The starting design was a 65-residue helical minibinder set against a helical face of GADD45 alpha, the growth arrest and DNA damage-inducible protein, from a ray-finned fish.

Target: MCNMTFEEPCGDNATERMDSVEKALEEVLTAALPQGCITVGVYEAAKSLNVDPDNVVLCLLATDEEDVKDVALQIHFTLIQAFCCENDINIFRVNNMRRLAEILEGVKPGGESMDLHCVLVTNPQSSTWKDPALGKLNRFCRDSRGLDQWVPVINLPER

Starting binder: DKEFIDLLKLFLEMAEKLIKKLKKRIKEMDKDGDGGSARKKFMKFMLKEIMEDKEKLKKILKAYA

Computed backbone of the complex, before any changes:
Amino acid sequence: MCNMTFEEPCGDNATERMDSVEKALEEVLTAALPQGCITVGVYEAAKSLNVDPDNVVLCLLATDEEDVKDVALQIHFTLIQAFCCENDINIFRVNNMRRLAEILEGVKPGGESMDLHCVLVTNPQSSTWKDPALGKLNRFCRDSRGLDQWVPVINLPER
Amino acid sequence: DKEFIDLLKLFLEMAEKLIKKLKKRIKEMDKDGDGGSARKKFMKFMLKEIMEDKEKLKKILKAYA
């Protein structure tokens, strides 16, 4: 009988690492918001990426269940993902669009609905981010690409 | 509508930039003797997918014309 079939791999599991990554993402977004370093919307994101990709630090893609049938949106997502990878821009998918909306509530004061399908974080006036939270996100992206090159998924927990 | 047409045009521009970059990288890999590598095969696959997506965007844009 092979003893390897009943042994469960444990250790530093995805839950612990994902929890740290989730907190890091919230910290970066919360810090970027008052500095005016947040761009929301697929149109505004595509514009920024085409004009000045070197200024973009982080890209987030978010979908809900209805979006899977939107062929144009899926094409736009594929192109954004490829563009970010080719320009060495870290990119994630976010599973909780509602929580993302709560974090970004102040981006468009005035009650306008926000297109949260794509959100960019750009560099502040001081040229580069030195926040350790961004370092954690960058390491997570690098490690994920070493495994399968897919855009990793981050959960933003309720609260 | 005009906003959607503008969006399609932005993504067509992005696709053209990607195609140009990928073709250049594949050509550079040929010069380095990497012609059969798994990475080069993957980049060729990506290039094909992006060219197909560009054609799909063109069809959508034509339908709005």

The binder's first helix supplied most of the interface. Its Leu7, Leu10, Phe11, Met14 and Leu18 covered a largely hydrophobic strip running from the target's Val42 and Tyr43 across Ala46, Leu79 and Ile80 to Phe83. Binder Lys21 and Arg25 met the target's polar Asn87 and Glu86, while the second helix leaned on target Ile75. All structures and binding effects here came from computation rather than measurement. Each mutant was built on the template, the best design up to that point.

## Mutant 1

With Leu10 to Phe, Leu22 to Lys and Met46 to Tyr, predicted recognition of the target was poorer than in the template. Lys22 gained a salt bridge to the target's Glu86, but Phe10 lost leucine's contact with target Ala46, perhaps because a flat ring fitted less snugly.

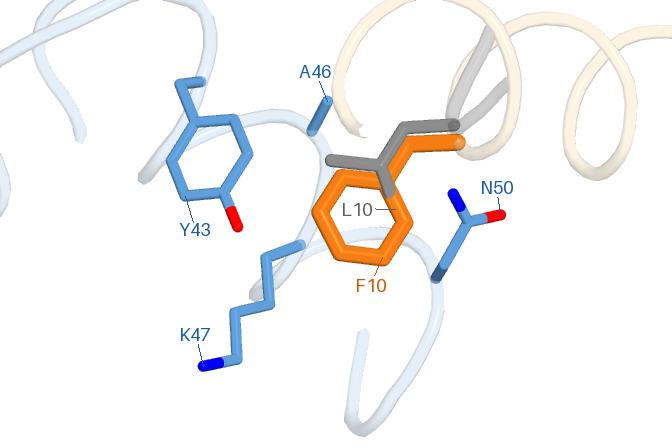
Leu10 to Phe near target Tyr43, Ala46, Lys47 and Asn50, with the old side chain gray, the new one orange and target residues blue. Throughout, dashed lines are the polar contacts of just the one model drawn; the text follows the consensus of the predictions, so the two can differ.

## Mutant 2

In this binder, Leu10 to Val, Phe11 to Met and Glu13 to Pro reduced modelled binding. The pose shifted, Val10 held only the target's Tyr43, and Met11 only its Ile75 and His76. Proline, which lacks a backbone amide hydrogen, may also have strained the helix.

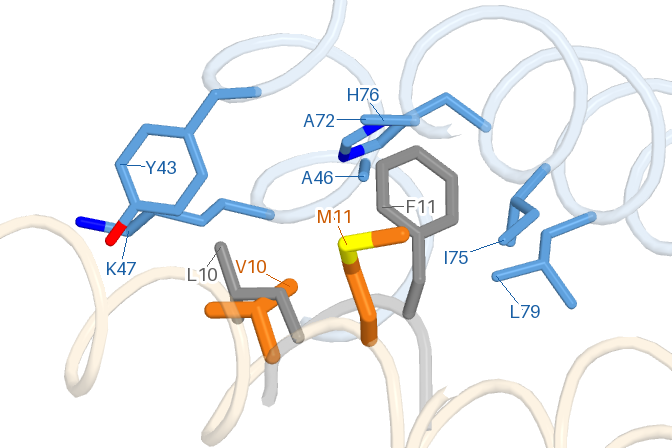
Phe11 to Met and Leu10 to Val near target Tyr43, Ala46, Ile75 and His76.

## Mutant 3

The computed consequence of Met14 to Gln, Leu18 to Ser and Ile50 to Asn was greatly weakened binding. No reliable pose emerged. All three mutations put polar groups where hydrophobic ones had covered the target's Leu79 or Phe83, a likely cause.

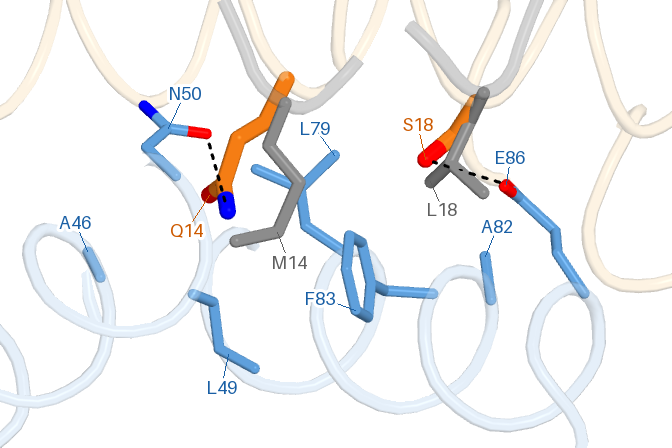
Met14 to Gln and Leu18 to Ser near target Leu79 and Phe83.

## Mutant 4

The mutant carrying Leu10 to Ala, Phe11 to Met and Leu22 to Ile was predicted to lose affinity. Its placement was uncertain, but trimming two neighboring side chains plausibly left the target's Ala46 poorly covered.

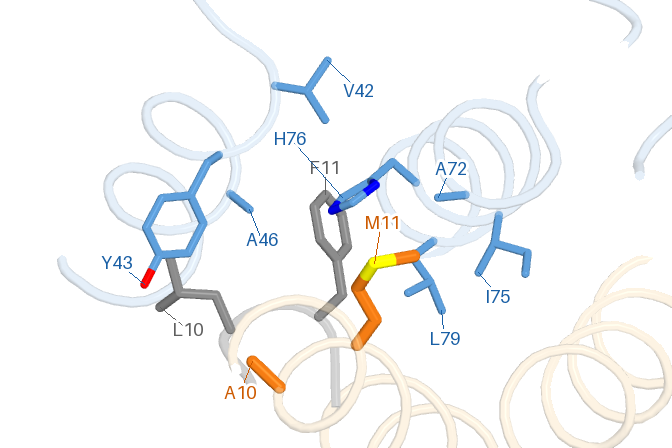
Phe11 to Met and Leu10 to Ala near target Val42, Tyr43 and Ala46.

## Mutant 5

In the presence of Asp6 to Phe, Met14 to His and Leu18 to Met, modelled binding appeared sharply diminished. The binder found no convincing position. Histidine, stiffer and more polar than methionine, probably suited the surface around target Leu49 and Phe83 badly.

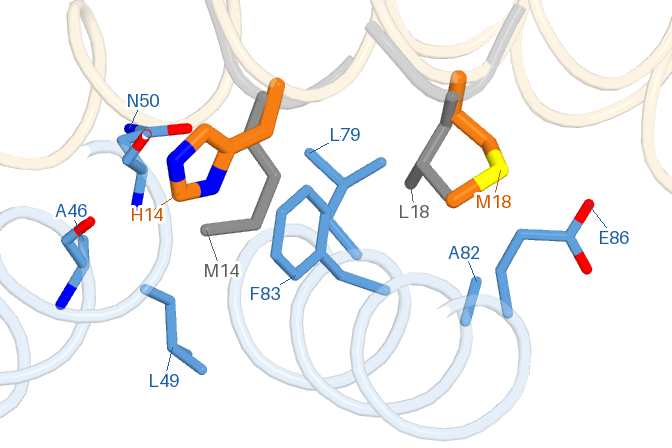
Met14 to His and Leu18 to Met, laid onto the template's pose near target Leu49 and Phe83.

## Mutant 6

Checked in silico, Leu7 to Phe, Glu13 to Leu and Met14 to Glu looked like a major downgrade. Again the pose was unresolved. Keeping the old one would have pressed Glu14's charge against the target's Leu79 and Ile80, which is usually costly.

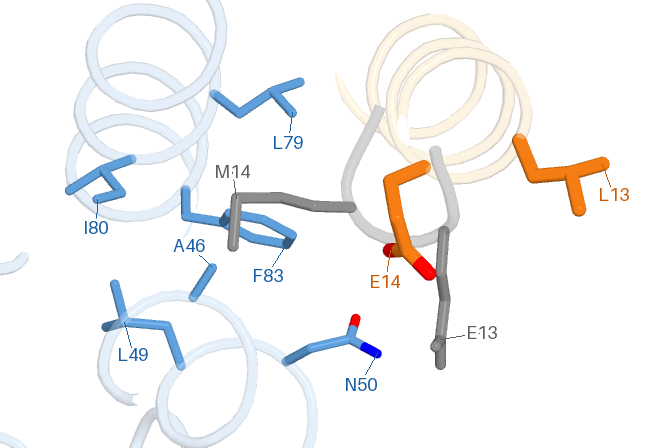
Met14 to Glu and Glu13 to Leu near target Asn50, Leu79 and Ile80.

## Mutant 7

With Asp6 to Tyr, Phe11 to Met and Glu13 to Arg, computed recognition fell below the template's. Tyr6 settled against the target's Tyr43, which aspartate had only grazed. Met11, however, missed target Val42 and Ala46, suggesting that a slim chain could not replace the ring.

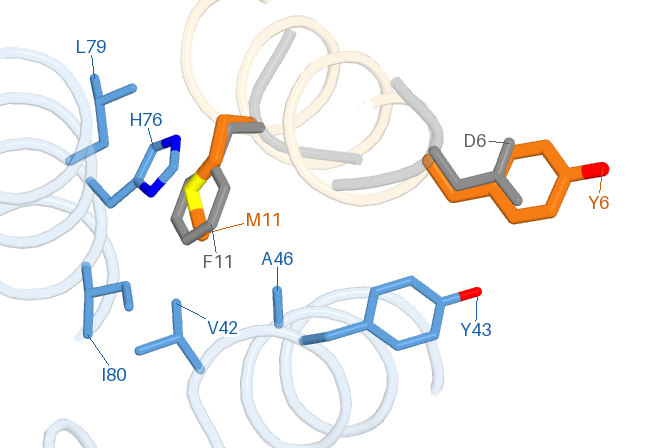
Phe11 to Met and Asp6 to Tyr near target Val42, Tyr43 and Ala46.

## Mutant 8

Here Glu3 to Arg, Asp6 to Met and Met46 to Asn boosted predicted binding. Glu3 had made no lasting contact, whereas Arg3 formed a salt bridge with the target's Glu44. Met6 rested on target Tyr43, and Asn46 gave up only a faint touch on target Ala82.

Swapping two acids for complementary side chains plausibly extended the interface, though no mutation was tested alone. All three entered the template.

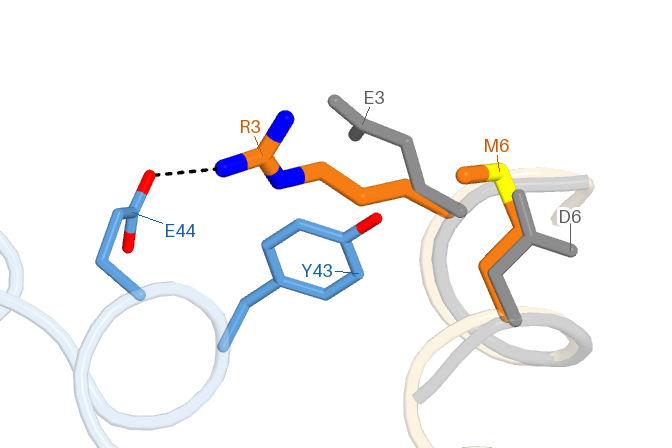
Asp6 to Met and Glu3 to Arg near target Tyr43 and Glu44.

## Mutant 9

Phe11 to Tyr, Met14 to Lys and Arg25 to His resulted in much weaker modelled binding. No dependable pose remained to inspect, but a hydroxyl and a charge were probably unwelcome beside the target's Ala46 and Leu79.

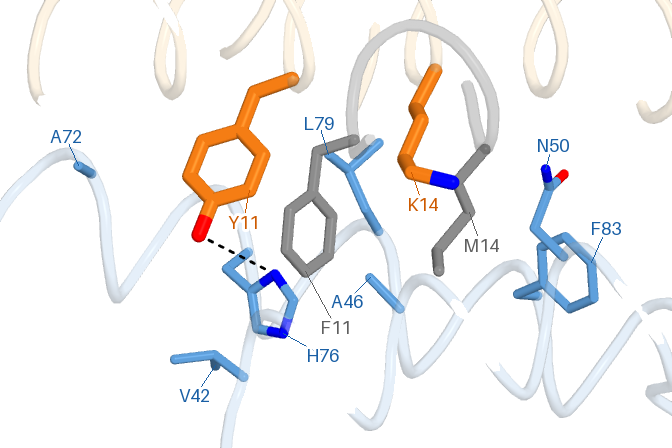
Phe11 to Tyr and Met14 to Lys near target Val42, Ala46, Leu79 and Phe83.

## Mutant 10

The combination of Leu7 to Glu, Leu22 to Gln and Leu57 to Phe was expected to lose much of the template's affinity. Glu7 kept the target's Tyr43 but released its Val42 and His76. Phe57 also lost target His76, and Gln22 only brushed the surface, so hydrophobic packing seemed to thin at both ends.

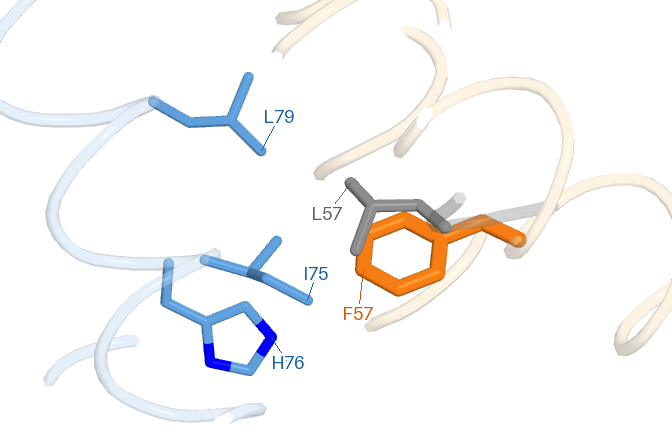
Leu57 to Phe near target Ile75, His76 and Leu79.

## Mutant 11

Given Arg3 to Tyr, Lys17 to Asn and Leu22 to Asn, computed binding appeared diminished. Tyr3 traded the salt bridge with target Glu44 for packing on target Tyr43. Asn17, perhaps too short, lost lysine's hydrogen bond to the backbone of target Asn50, and Asn22 hardly reached target Glu86.

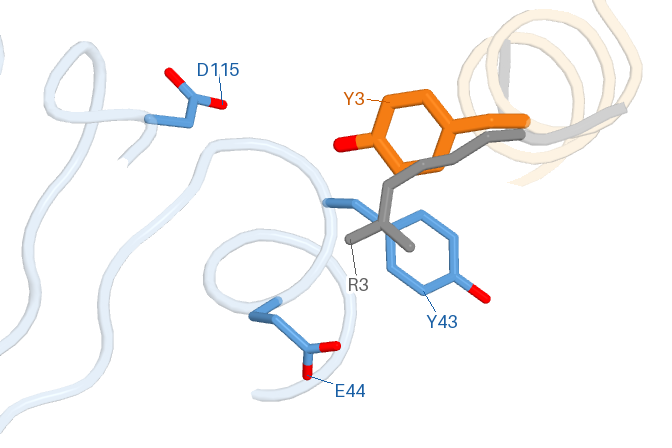
Arg3 to Tyr near target Tyr43, Glu44 and Asp115.

## Mutant 12

In silico, Phe11 to Leu, Glu13 to Val and Leu22 to Phe looked like a downgrade. Phe22 stayed on the target's Glu86, while Val13 slipped back from its Asn50. Leu11 no longer reached target Val42, Ala46 or Ile80, so hydrophobicity alone was apparently insufficient there.

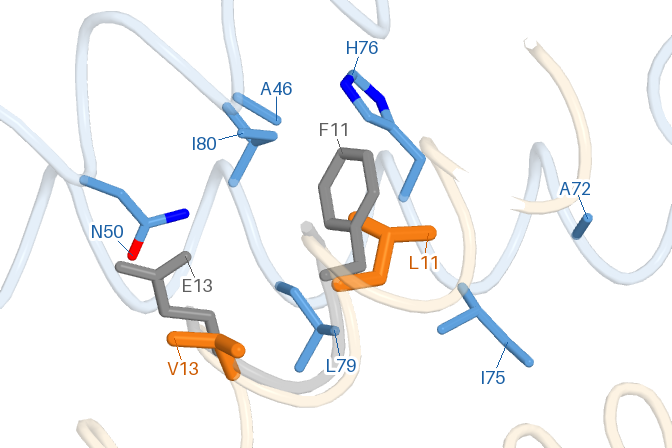
Phe11 to Leu and Glu13 to Val near target Ala46, Asn50, His76 and Ile80.

## Mutant 13

With Glu13 to Arg, Leu57 to Ile and Ile60 to Leu, predicted recognition was far poorer than in the template. Arg13 still lay against the target's Asn50, Ile57 lost its His76, and Leu60 shed only marginal contacts. These small differences did not explain so large a drop.

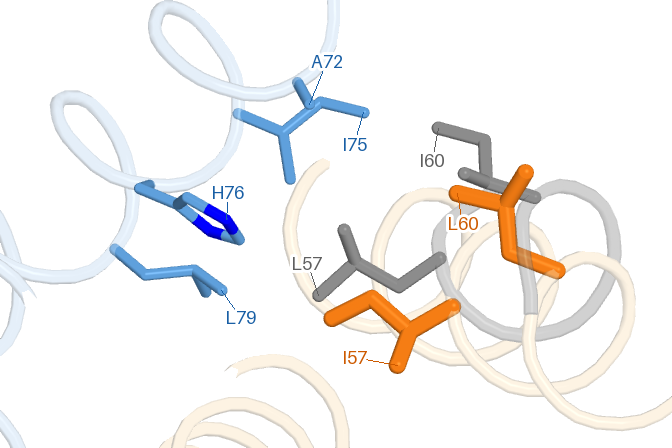
Leu57 to Ile and Ile60 to Leu near target Ala72, Ile75 and His76.

## Mutant 14

In this binder, Leu10 to Glu, Ala15 to Val and Arg25 to Asn strongly reduced modelled binding. Glu10 added a hydrogen bond to the target's Asn50 but left its Ala46, and Val15 stayed on target Leu79. Asn25 replaced the salt bridge to target Glu86 with a hydrogen bond. The new bonds apparently could not offset the lost packing and charge pairing.

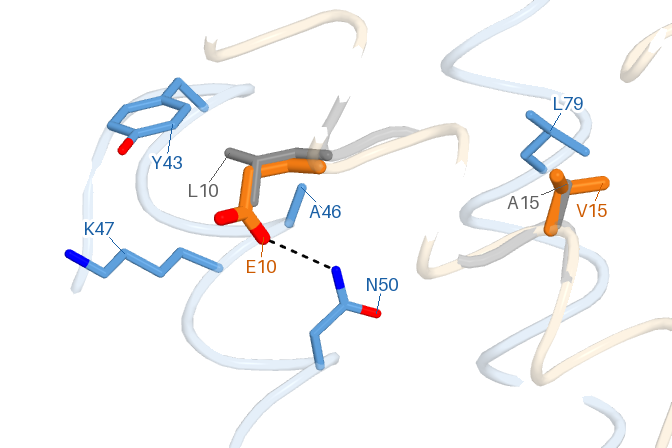
Leu10 to Glu and Ala15 to Val near target Ala46, Asn50 and Leu79.

## Mutant 15

The predicted consequence of Arg3 to Pro, Leu7 to Ile and Leu57 to Gly was weakened binding. Pro3 abandoned the target's Glu44, Ile7 missed its Val42, and Gly57 had no side chain to offer its Ile75 and His76. Any of these losses could have mattered.

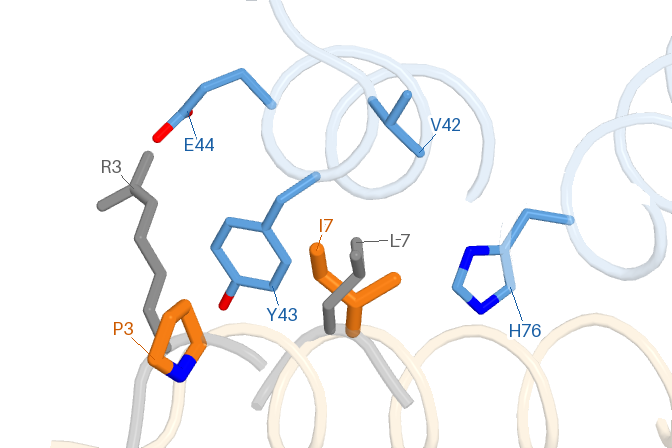
Leu7 to Ile and Arg3 to Pro near target Val42, Tyr43, Glu44 and His76.

## Mutant 16

The mutant carrying Arg25 to Lys, Ala38 to Leu and Phe42 to Ala was predicted to gain affinity. Lys25 preserved the salt bridge to target Glu86, and binder positions 38 and 42 had no persistent target contact before or after. The contacts therefore left the gain unexplained. All three mutations joined the template.

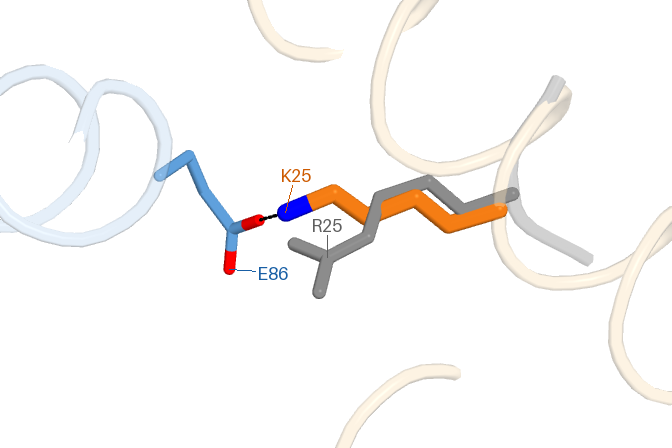
Arg25 to Lys near target Glu86.

## Mutant 17

In the presence of Leu10 to Val, Leu18 to Tyr and Leu57 to Ile, computed binding appeared greatly diminished. No trustworthy pose was found. Valine may have been too short for the target's Ala46, or tyrosine too bulky beside its Ala82 and Phe83.

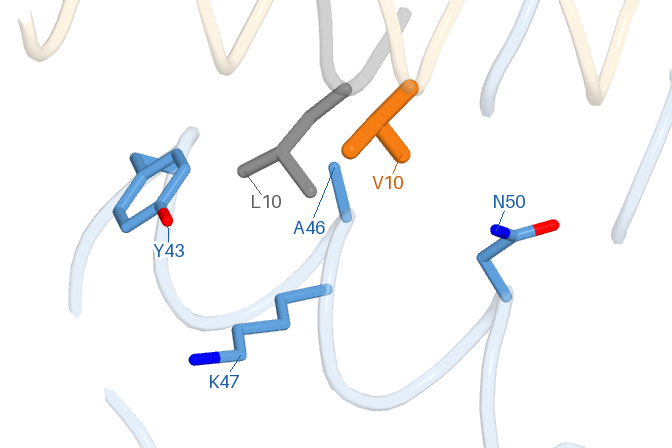
Leu10 to Val near target Tyr43, Ala46, Lys47 and Asn50.

## Mutant 18

Checked in silico, Leu10 to Ile, Lys20 to Ile and Lys21 to Arg looked like a wash. Ile10 retained all of leucine's contacts, including target Ala46, and Ile20 stayed off the interface. Arg21 exchanged a hydrogen bond with target Asn87 for a salt bridge and hydrogen bond with target Glu86. The template stayed unchanged.

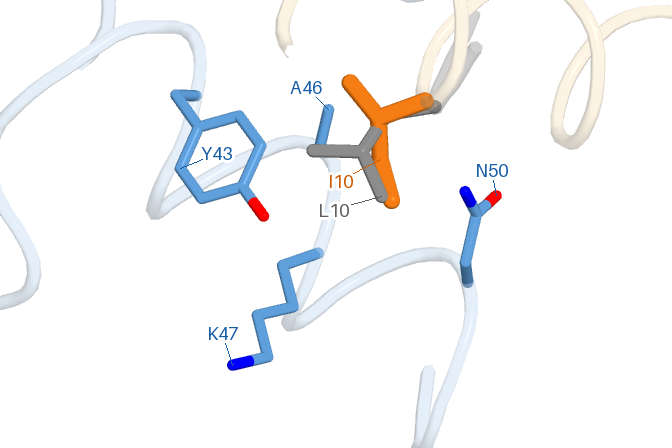
Leu10 to Ile near target Tyr43, Ala46, Lys47 and Asn50.

## Mutant 19

With Phe4 to Arg, Met6 to Phe and Phe11 to Ser, modelled recognition fell far below the template's. Arg4 left the target's Ala72 to pair with its Asp70, and Phe6 kept its Tyr43. Ser11 hydrogen-bonded to target His76 but surrendered the ring's broad packing, probably the heaviest cost.

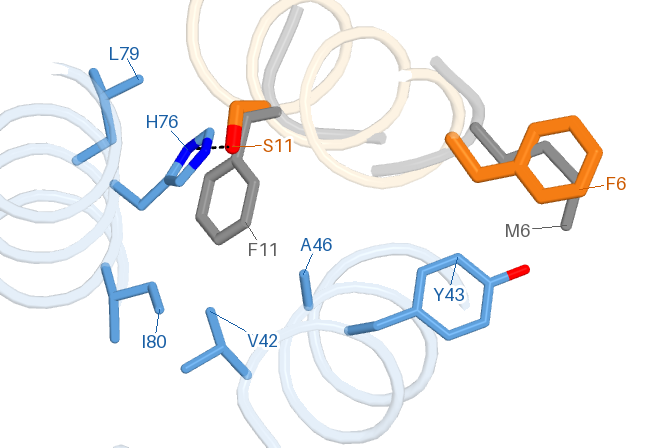
Phe11 to Ser and Met6 to Phe near target Val42, Tyr43, His76 and Leu79.

## What the predictions favored

The best design was mutant 16, which also carried the mutations of mutant 8. It had a confidently modelled interface and was predicted to bind far better than the starting design.

Final binder: DKRFIMLLKLFLEMAEKLIKKLKKKIKEMDKDGDGGSLRKKAMKFNLKEIMEDKEKLKKILKAYA

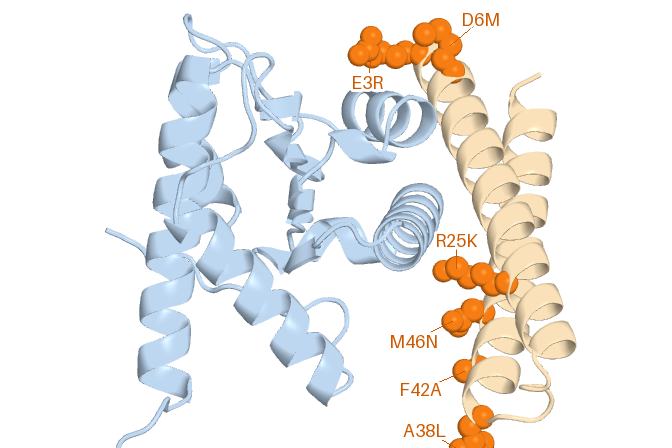
The final complex, with the target pale blue, the binder pale orange and side chains that differ from the start as orange spheres.

Mutations always came in groups, so preferences at single positions were inferences. Above all, the predictions favored an intact hydrophobic center: binder Phe11 spanning the target's Val42, Ala46, His76, Leu79 and Ile80, and Met14 reaching its Leu49 and Phe83. Every mutant that altered either fared worse. Around them, the models preferred leucine at binder positions 7, 18 and 57, and leucine or isoleucine at 10.

At the edges, they favored Met6 on target Tyr43 and long, positively charged side chains: Arg3 for target Glu44, Lys17 for the backbone of target Asn50, lysine or arginine at 21 near target Glu86 and Asn87, and Lys25 for target Glu86. The changes to avoid were polar or smaller residues in the center, proline or glycine in the contacting helices, and new polar bonds bought at the expense of hydrophobic packing.